The target is a DUF2384 domain-containing protein from Gammaproteobacteria.

Target sequence: MSLGSWDPDADAAAQHLKIEPATLSRFIGYSRDEQLSQLERLISGTENQMLAGLMQIDHSVWLTAVETLPEEDLLHLIRFFAVAENLPGWEAGPKSPVIPLAKTLRKRGVRLDKALLQWLREVSDNRFLPYGPL

Starting minibinder sequence: SNANLSPAEVEALKDQVEDRFYPLYVALWDEKDAHRDKFLDARKATRQAGTGDAPQILAELEAELDRFLNGYNAKMAALNRRERAELDEAQAML

Here is the predicted structure of the unmutated complex.
């Protein structure tokens, strides 16, 4: 598995990027509306470049940003970010936001069901995601 | 095993199997998360120090991570096989 090449300029820009609630609501909508197969079309050009930095934001920042989101929204974001890593420039590897999103659910006692865990394996080859029974 | 169980009773047995195994999956996920955090910290420190041996150190960190992930994958596969076997046993009681 490639861990991606390090780009100090992209890393520095990601340190300043904020996780905006409106952006999360948009991503939740893509999952809710079953548009995850269309992300390359829906997030393209300058917007793709601007938002790709979300994939490099420290997990402590993600944990704070999503702490109060309802379970349904957390699940939609997990689905979104699992697929979004396939977008040009969005490879996250060990920094995937899926990890802190899943951790938030675990802290609440919410179990990720087998269908979701199997689906994550089908849509992502990121070795750091929480894969279930294989 | 002797008497066939209803579909509802079989699903209850499967639920019990899943409840016993889930904490074992969580423990493995937590182990991987801890190792990932150590890797990210070491990588960040190496990049920030910027010494002449940084490329060698980064390569060694990636190799150690790969070895850990291979071991983790073997543990996860074994856990999956154990759970599958117990779920199959429960299903056979239908």
């Amino acid at each position: 598995m490639s861990l991606g090449s390090w780009d100090p300029d992209a890393d520095a820009a990601a340190q300043h990027l904020k996780i905006e609630p409106a952006t999360l609501s948009r991503f939740i909508g893509y999952s809710r509306d079953e548009q995850l197969s269309q992300l390359e079309r829906l997030i393209s050009g300058t917007e793709n470049q601007m938002l790709a930095g979300l994939m490099q934001i420290d997990h402590s920042v993600w944990l704070t940003a999503v702490e109060t989101l309802p379970e349904e929204d957390l699940l939609h974001l997990i689905r979104f970010f699992a697929v979004a890593e396939n977008l040009p420039g969005w490879e996250a590897g060990p920094k995937s936001p899926v990890i802190p999103l899943a951790k938030t659910l675990r802290k609440r006692g919410v179990r990720l069901d087998k269908a979701l865990l199997q689906w994550l394996r089908e849509v992502s080859d990121n070795r750091f995601l929480p894969y279930g029974p294989l | 095993s002797n008497a066939n169980l209803s579909p509802a009773e079989v699903e209850a047995l499967k639920d019990q199997v899943e409840d016993r195994f889930y904490p074992l999956y969580v423990a493995l996920w937590d182990e991987k998360d801890a190792h990932r955090d150590k890797f990210l910290d070491a990588r960040k420190a190496t990049r920030q120090a910027g010494t002449g041996d940084a490329p060698q150190i980064l390569a060694e960190l990636e190799a150690e991570l790969d070895r850990f992930l291979n071991g983790y994958n073997a543990k996860m596969a074994a856990l999956n096989r154990r759970e599958r076997a117990e779920l199959d046993e429960a299903q056979a009681m239908l």

All structures here are computed models of the binder with its target, and all binding outcomes are predicted from them rather than measured.

## Trial 1: Position 39

Does tyrosine in place of the binder's Phe39 enhance binding?

Result: No, predicted binding is about the same. In the binder's first helix, Phe39 only grazes the target's Leu3 and Pro94. Tyrosine rests more fully against Pro94, but the closer contact brings no clear benefit. The starting sequence remains the working design.

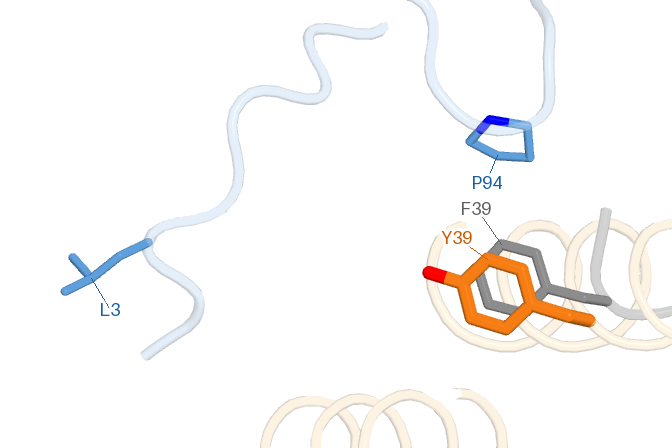
Tyrosine (orange) in place of the binder's Phe39 (gray), with the target's Leu3 and Pro94 in blue. Dashes in these pictures mark polar contacts in a single prediction; the text goes by what most predictions agree on, which may be fewer bonds.

## Trial 2: Position 44

What would you expect from arginine in place of the binder's Lys44?

Result: Expect roughly unchanged binding. This first-helix lysine just reaches the target's Asp58, whereas arginine forms a salt bridge with it. Both side chains are positive, so lysine may already supply much of the attraction. The change is not kept.

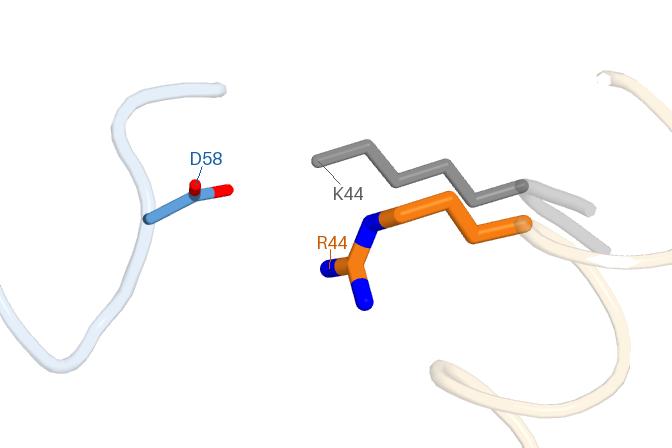
Arginine in place of Lys44, with the target's Asp58.

## Trial 3: Position 73

Should you worry that glutamate in place of the binder's Asn73 might harm binding?

Result: No, it is predicted to enhance it. Asn73, in the second helix, makes only glancing contact with the target's Arg127. Glutamate is longer and negatively charged, and the salt bridge it forms with that arginine probably explains the gain. Glu73 joins the working design.

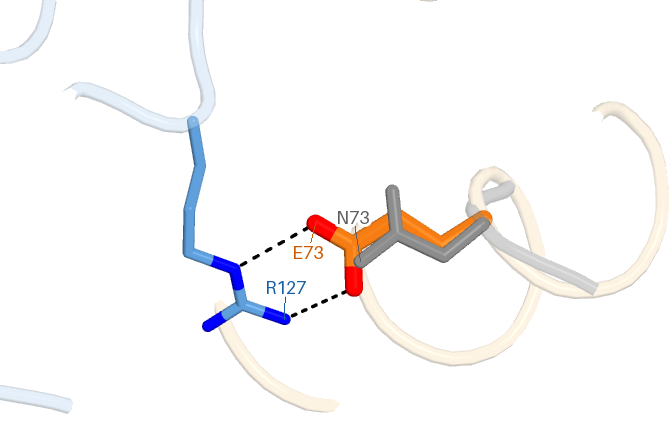
Glutamate in place of Asn73, with the target's Arg127.

## Trial 4: Positions 47 and 69

What is the impact of giving the binder lysine in place of Arg47 and methionine in place of Leu69?

Result: Predicted binding strength increases. In the first helix, Arg47 lies against the target's Trp6, while lysine finds no lasting partner. In the second, methionine keeps leucine's contacts with the target's Arg127 and Phe128 but not Met1.

Elsewhere, binder Tyr25 meets target Gly132, binder Arg36 bonds to the backbone of target Pro94, and binder Lys32 switches backbone partners. Flexible methionine may let the surfaces settle together better, but neither change is tested alone. Both enter the working design.

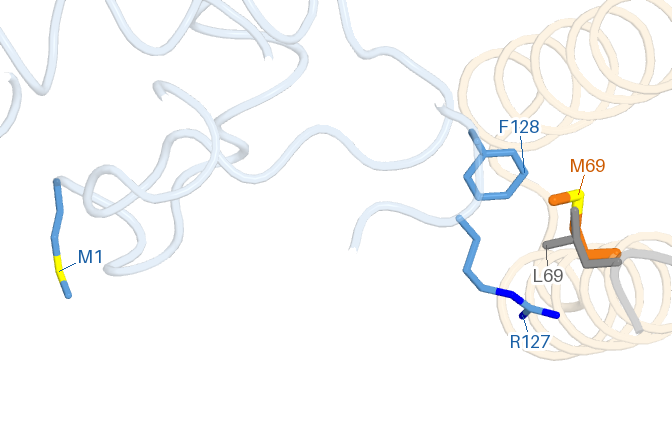
Methionine in place of Leu69, with the target's Met1, Arg127 and Phe128.

## Trial 5: Positions 65 and 69

Does the binder hold more tightly with tryptophan in place of Leu65 and glutamate in place of Met69?

Result: No, predicted binding is greatly reduced. Both original residues meet the target's Phe128 from the second helix. Tryptophan still does, but glutamate touches only the target's Arg127, and the binder shifts position. Added bulk, a charge beside the nonpolar ring, or both could be responsible. Neither change is kept.

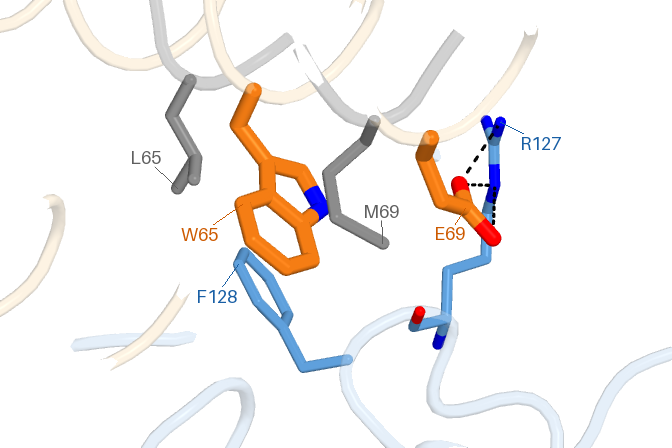
Tryptophan in place of Leu65 and glutamate in place of Met69, with the target's Arg127 and Phe128.

## Trial 6: Positions 22 and 73

What would you expect from a binder with methionine in place of Tyr22 and glutamine in place of Glu73?

Result: Expect much weaker binding. In the first helix, methionine still lies along the target's Arg111 but cannot make tyrosine's hydrogen bond to the backbone of target Leu112. Glutamine replaces the salt bridge to target Arg127 with a hydrogen bond. Either loss could matter, and the working design keeps Tyr22 and Glu73.

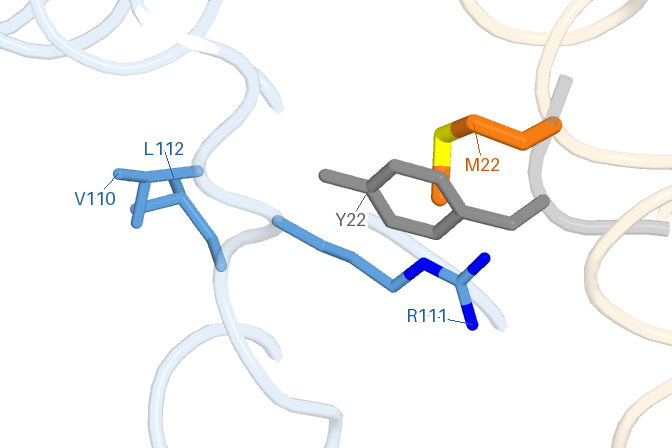
Methionine in place of Tyr22, with the target's Val110, Arg111 and Leu112.

## Trial 7: Positions 30 and 69

Is there reason to worry about a binder with alanine in place of Asp30 and glutamate in place of Met69?

Result: Yes, binding is predicted to worsen sharply. The modelled arrangement is too uncertain for new contacts to be read. Alanine removes the first-helix charge that pairs with the target's Arg106, while glutamate replaces a nonpolar neighbor of the target's Phe128. Glu69 also appears in trial 5, which makes it suspect, though neither trial isolates it. Both changes are dropped.

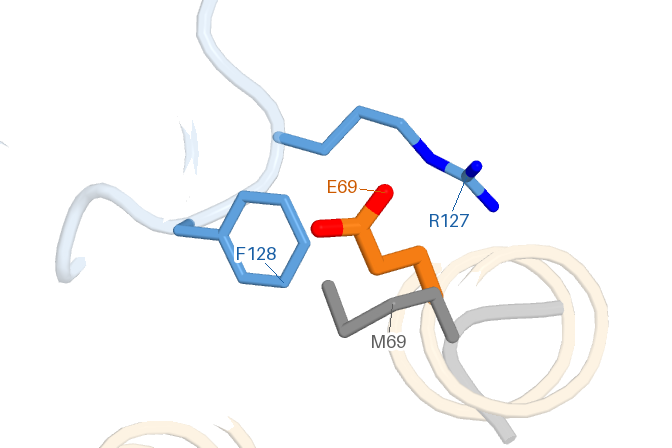
Glutamate in place of Met69, overlaid on the working design's pose, with the target's Arg127 and Phe128.

## Trial 8: Position 90

How does valine in place of the binder's Ala90 affect binding strength?

Result: Predicted binding strength is essentially unaffected. This position is near the end of the second helix, where neither side chain keeps in touch with the target, so the extra bulk presumably has nothing to act on. Ala90 stays.

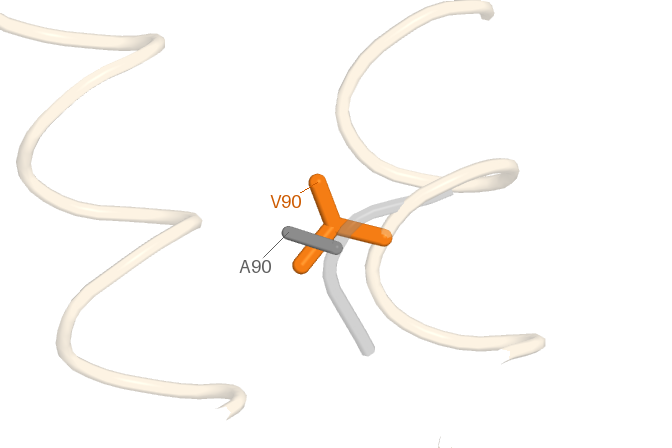
Valine in place of Ala90, with no target residue near enough to show.

## Trial 9: Position 29

Does phenylalanine in place of the binder's Trp29 improve binding?

Result: No, predicted binding falls steeply. From the first helix, tryptophan spans the target's Arg106, Leu117, Pro130, Tyr131 and Gly132, and hydrogen-bonds to the Tyr131 backbone. Phenylalanine retains only a contact with Tyr131. Its ring is smaller and has no NH to donate, which suggests that aromatic character alone is not enough here. Trp29 stays.

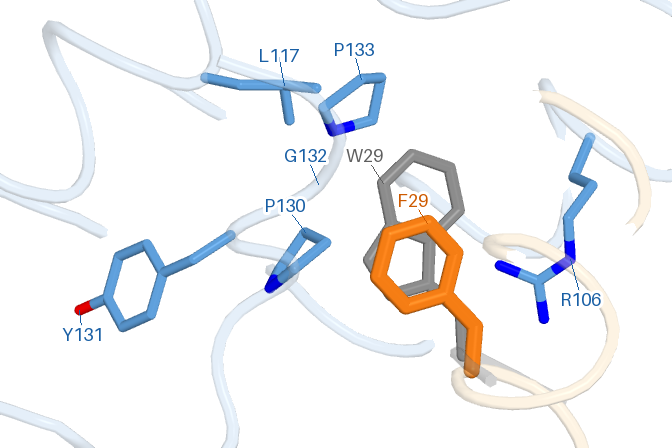
Phenylalanine in place of Trp29, with the target's Arg106, Leu117 and Pro130 through Pro133.

## Trial 10: Positions 22 and 25

What would you expect if the binder had asparagine in place of Tyr22 and phenylalanine in place of Tyr25?

Result: Expect far weaker binding. Asparagine still touches the target's Arg111 but loses the backbone hydrogen bond to its Leu112. A turn along the first helix, phenylalanine gives up tyrosine's hold on target Gly132 and Pro133 and merely brushes Tyr131. Both changes remove a tyrosine hydroxyl, which may matter, but their effects cannot be separated. Neither is kept.

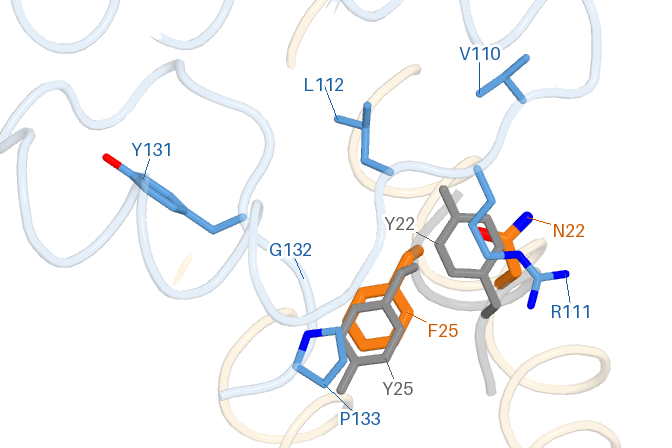
Asparagine in place of Tyr22 and phenylalanine in place of Tyr25, with the target's Val110 through Leu112 and Tyr131 through Pro133.

## Trial 11: Positions 32 and 70

Should leucine in place of the binder's Lys32, together with histidine in place of its Asn70, concern you?

Result: Yes, binding is predicted to worsen. Leucine, in the first helix, stays against the target's Phe128 but cannot make lysine's hydrogen bond to that residue's backbone. Histidine, in the second, loses asparagine's hydrogen bond to target Arg127 and hardly reaches it. Either missing bond could explain the decline, and the working design is unchanged.

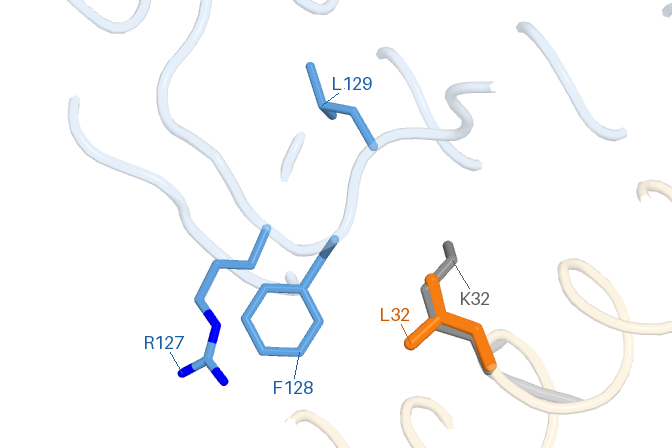
Leucine in place of Lys32, with the target's Arg127, Phe128 and Leu129.

## Trial 12: Position 18

What does aspartate in place of the binder's Glu18 do to binding strength?

Result: Computed binding strength stays about level. Although shorter, aspartate preserves the salt bridge from the first helix to the target's Lys114. The flexible lysine can probably accommodate either acid. With no clear gain, Glu18 stays.

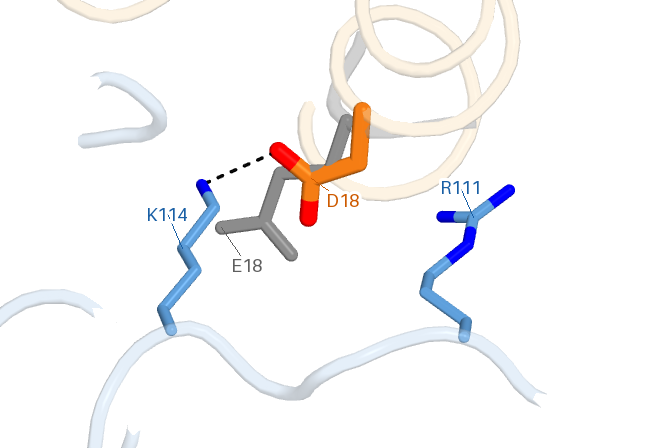
Aspartate in place of Glu18, with the target's Arg111 and Lys114.

## Trial 13: Position 66

Does proline in place of the binder's Asp66 strengthen binding?

Result: No, it reduces predicted binding. The salt bridge to the target's Arg127 gives way to a contact with its Met1. Proline also lacks the backbone NH that a helix relies on, so strain in the second helix may add to the cost of the lost charge. Asp66 is retained.

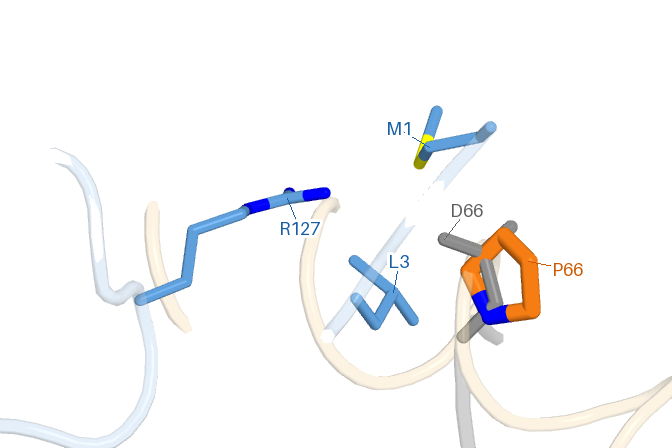
Proline in place of Asp66, with the target's Met1, Leu3 and Arg127.

## Trial 14: Positions 32 and 36

What would you expect from proline in place of Lys32 and isoleucine in place of Arg36, both in the binder's first helix?

Result: Expect about the same binding. Proline loses lysine's contact and backbone hydrogen bond with the target's Phe128. Isoleucine sits against target Pro94 and Phe128, whereas arginine touches Pro94 and Ile99. A level outcome could mean that both changes are harmless or that they offset each other. The pair is not adopted.

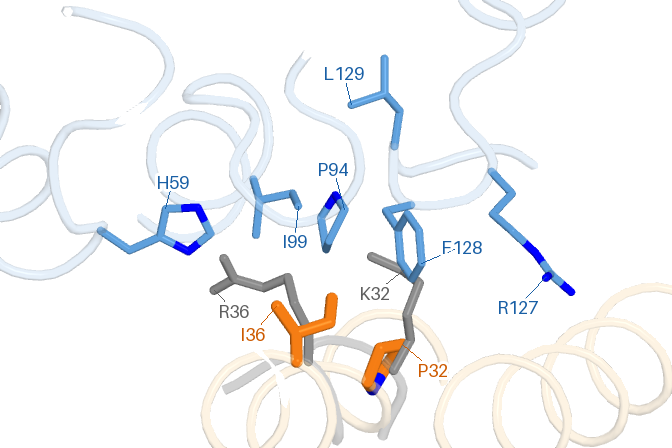
Proline in place of Lys32 and isoleucine in place of Arg36, with target residues including Pro94, Ile99 and Phe128.

## Trial 15: Position 18

Should you worry about threonine in place of the binder's Glu18?

Result: Yes, binding is predicted to weaken. Short, neutral threonine loses the salt bridge to the target's Lys114 and only skims its Arg111. Since aspartate is tolerated here, negative charge seems to matter more than length. Glu18 remains.

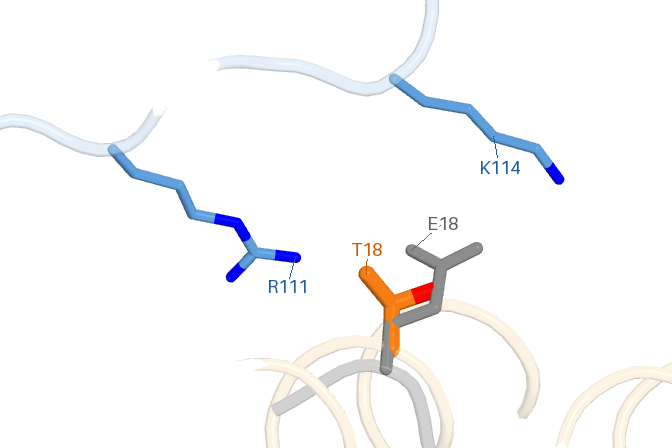
Threonine in place of Glu18, with the target's Arg111 and Lys114.

## Trial 16: Position 83

What is the effect of arginine in place of the binder's Glu83?

Result: Predicted binding strength decreases. This second-helix glutamate lightly touches the target's Pro133. Arginine makes fuller contact there but brings a positive charge close to target Lys114, and repulsion probably outweighs the added packing. The change is dropped.

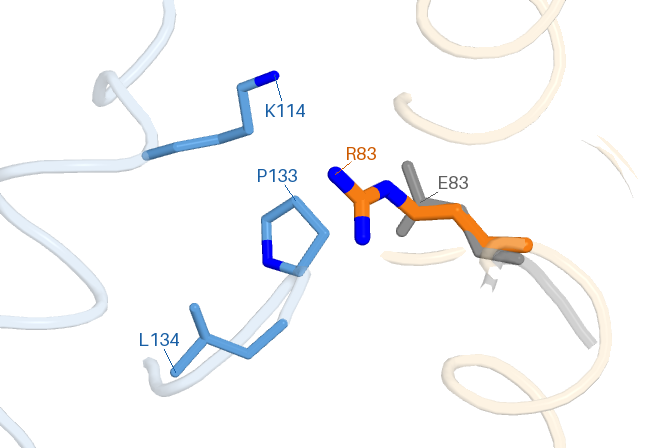
Arginine in place of Glu83, with the target's Lys114, Pro133 and Leu134.

## Trial 17: Positions 26 and 70

Does the binder benefit from phenylalanine in place of Val26 and aspartate in place of Asn70?

Result: No, predicted binding is much weaker. Like valine, phenylalanine meets the target's Arg106 from the first helix, and aspartate turns a hydrogen bond with target Arg127 into a salt bridge. These contacts do not explain the drop. The ring may be too bulky, or another acid between the binder's Asp66 and Glu73 may be unfavorable. Neither change is kept.

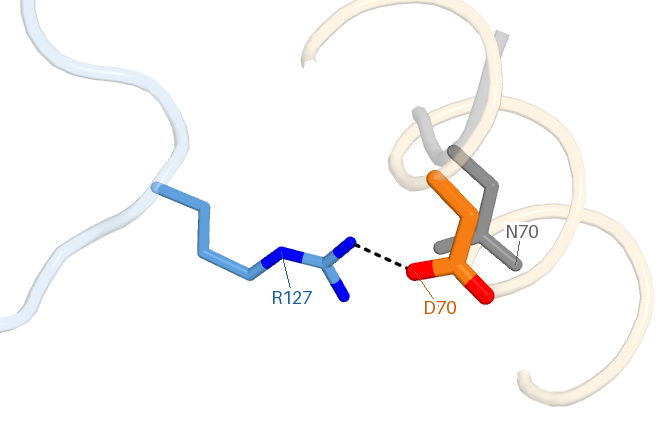
Aspartate in place of Asn70, with the target's Arg127.

## Trial 18: Position 36

What would you expect from isoleucine in place of the binder's Arg36 on its own?

Result: Expect stronger binding, probably. Isoleucine gives up arginine's hydrogen bond to the backbone of target Pro94 and its contact with Ile99, and nestles against the target's Pro94 and Phe128. A compact hydrocarbon side chain plausibly suits these nonpolar rings better than a long, charged one. The comparison also suggests that Pro32 in the binder cancels this benefit in trial 14. Ile36 joins the working design.

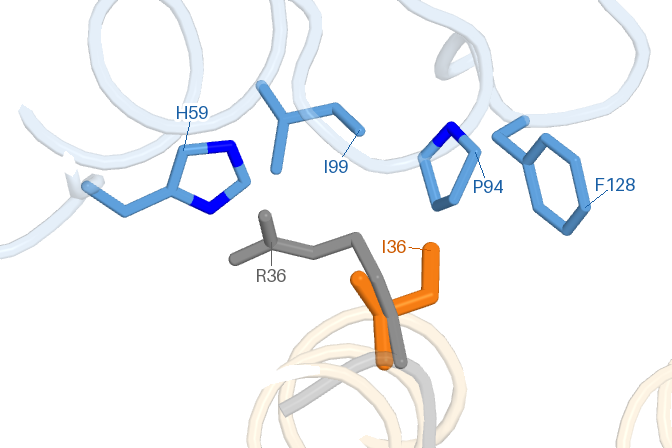
Isoleucine in place of Arg36, with the target's His59, Pro94, Ile99 and Phe128.

## What the target wants

The best design overall carries Ile36, Lys47, Met69 and Glu73. It is predicted to bind far better than the starting design, and its interface is modelled with confidence.

Final sequence: SNANLSPAEVEALKDQVEDRFYPLYVALWDEKDAHIDKFLDARKATKQAGTGDAPQILAELEAELDRFMNGYEAKMAALNRRERAELDEAQAML

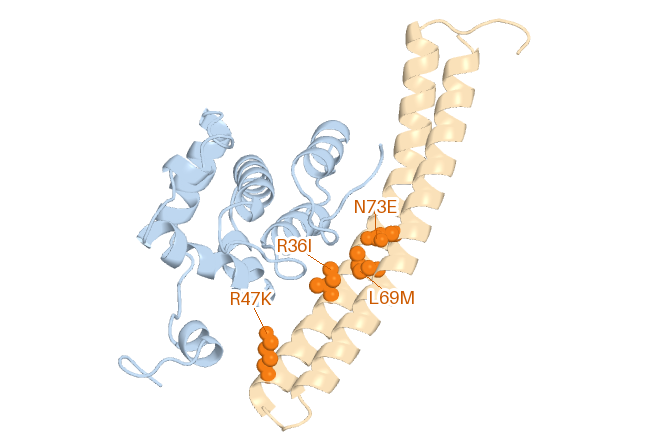
The final complex, with the target in pale blue, the binder in pale orange and side chains that differ from the start as orange spheres.

The predictions favor acidic binder residues facing the target's positive charges: Glu18 for Lys114, Asp19 for Arg111, Asp30 and Asp33 for Arg106, and Asp66 and Glu73 for Arg127. The cleanest evidence is at position 73 and at position 18, where either acid serves.

They also favor tryptophan at binder position 29, where it combines broad contact with a backbone hydrogen bond, and moderately sized nonpolar residues around the target's Phe128, as supplied by Ile36, Leu65 and Met69. The binder's Tyr22, Tyr25, Val26, Lys32 and Asn70 appear worth keeping, although their support, like that for Leu65 and Met69, comes from paired changes.

The predictions argue against shrinking the binder's ring at position 29, removing the acid at 18, or placing proline at 32 or 66 or a positive charge at 83. Less certainly, they disfavor large aromatic side chains at 26 and 65 and extra acids at 69 and 70, even with the target's Arg127 close by.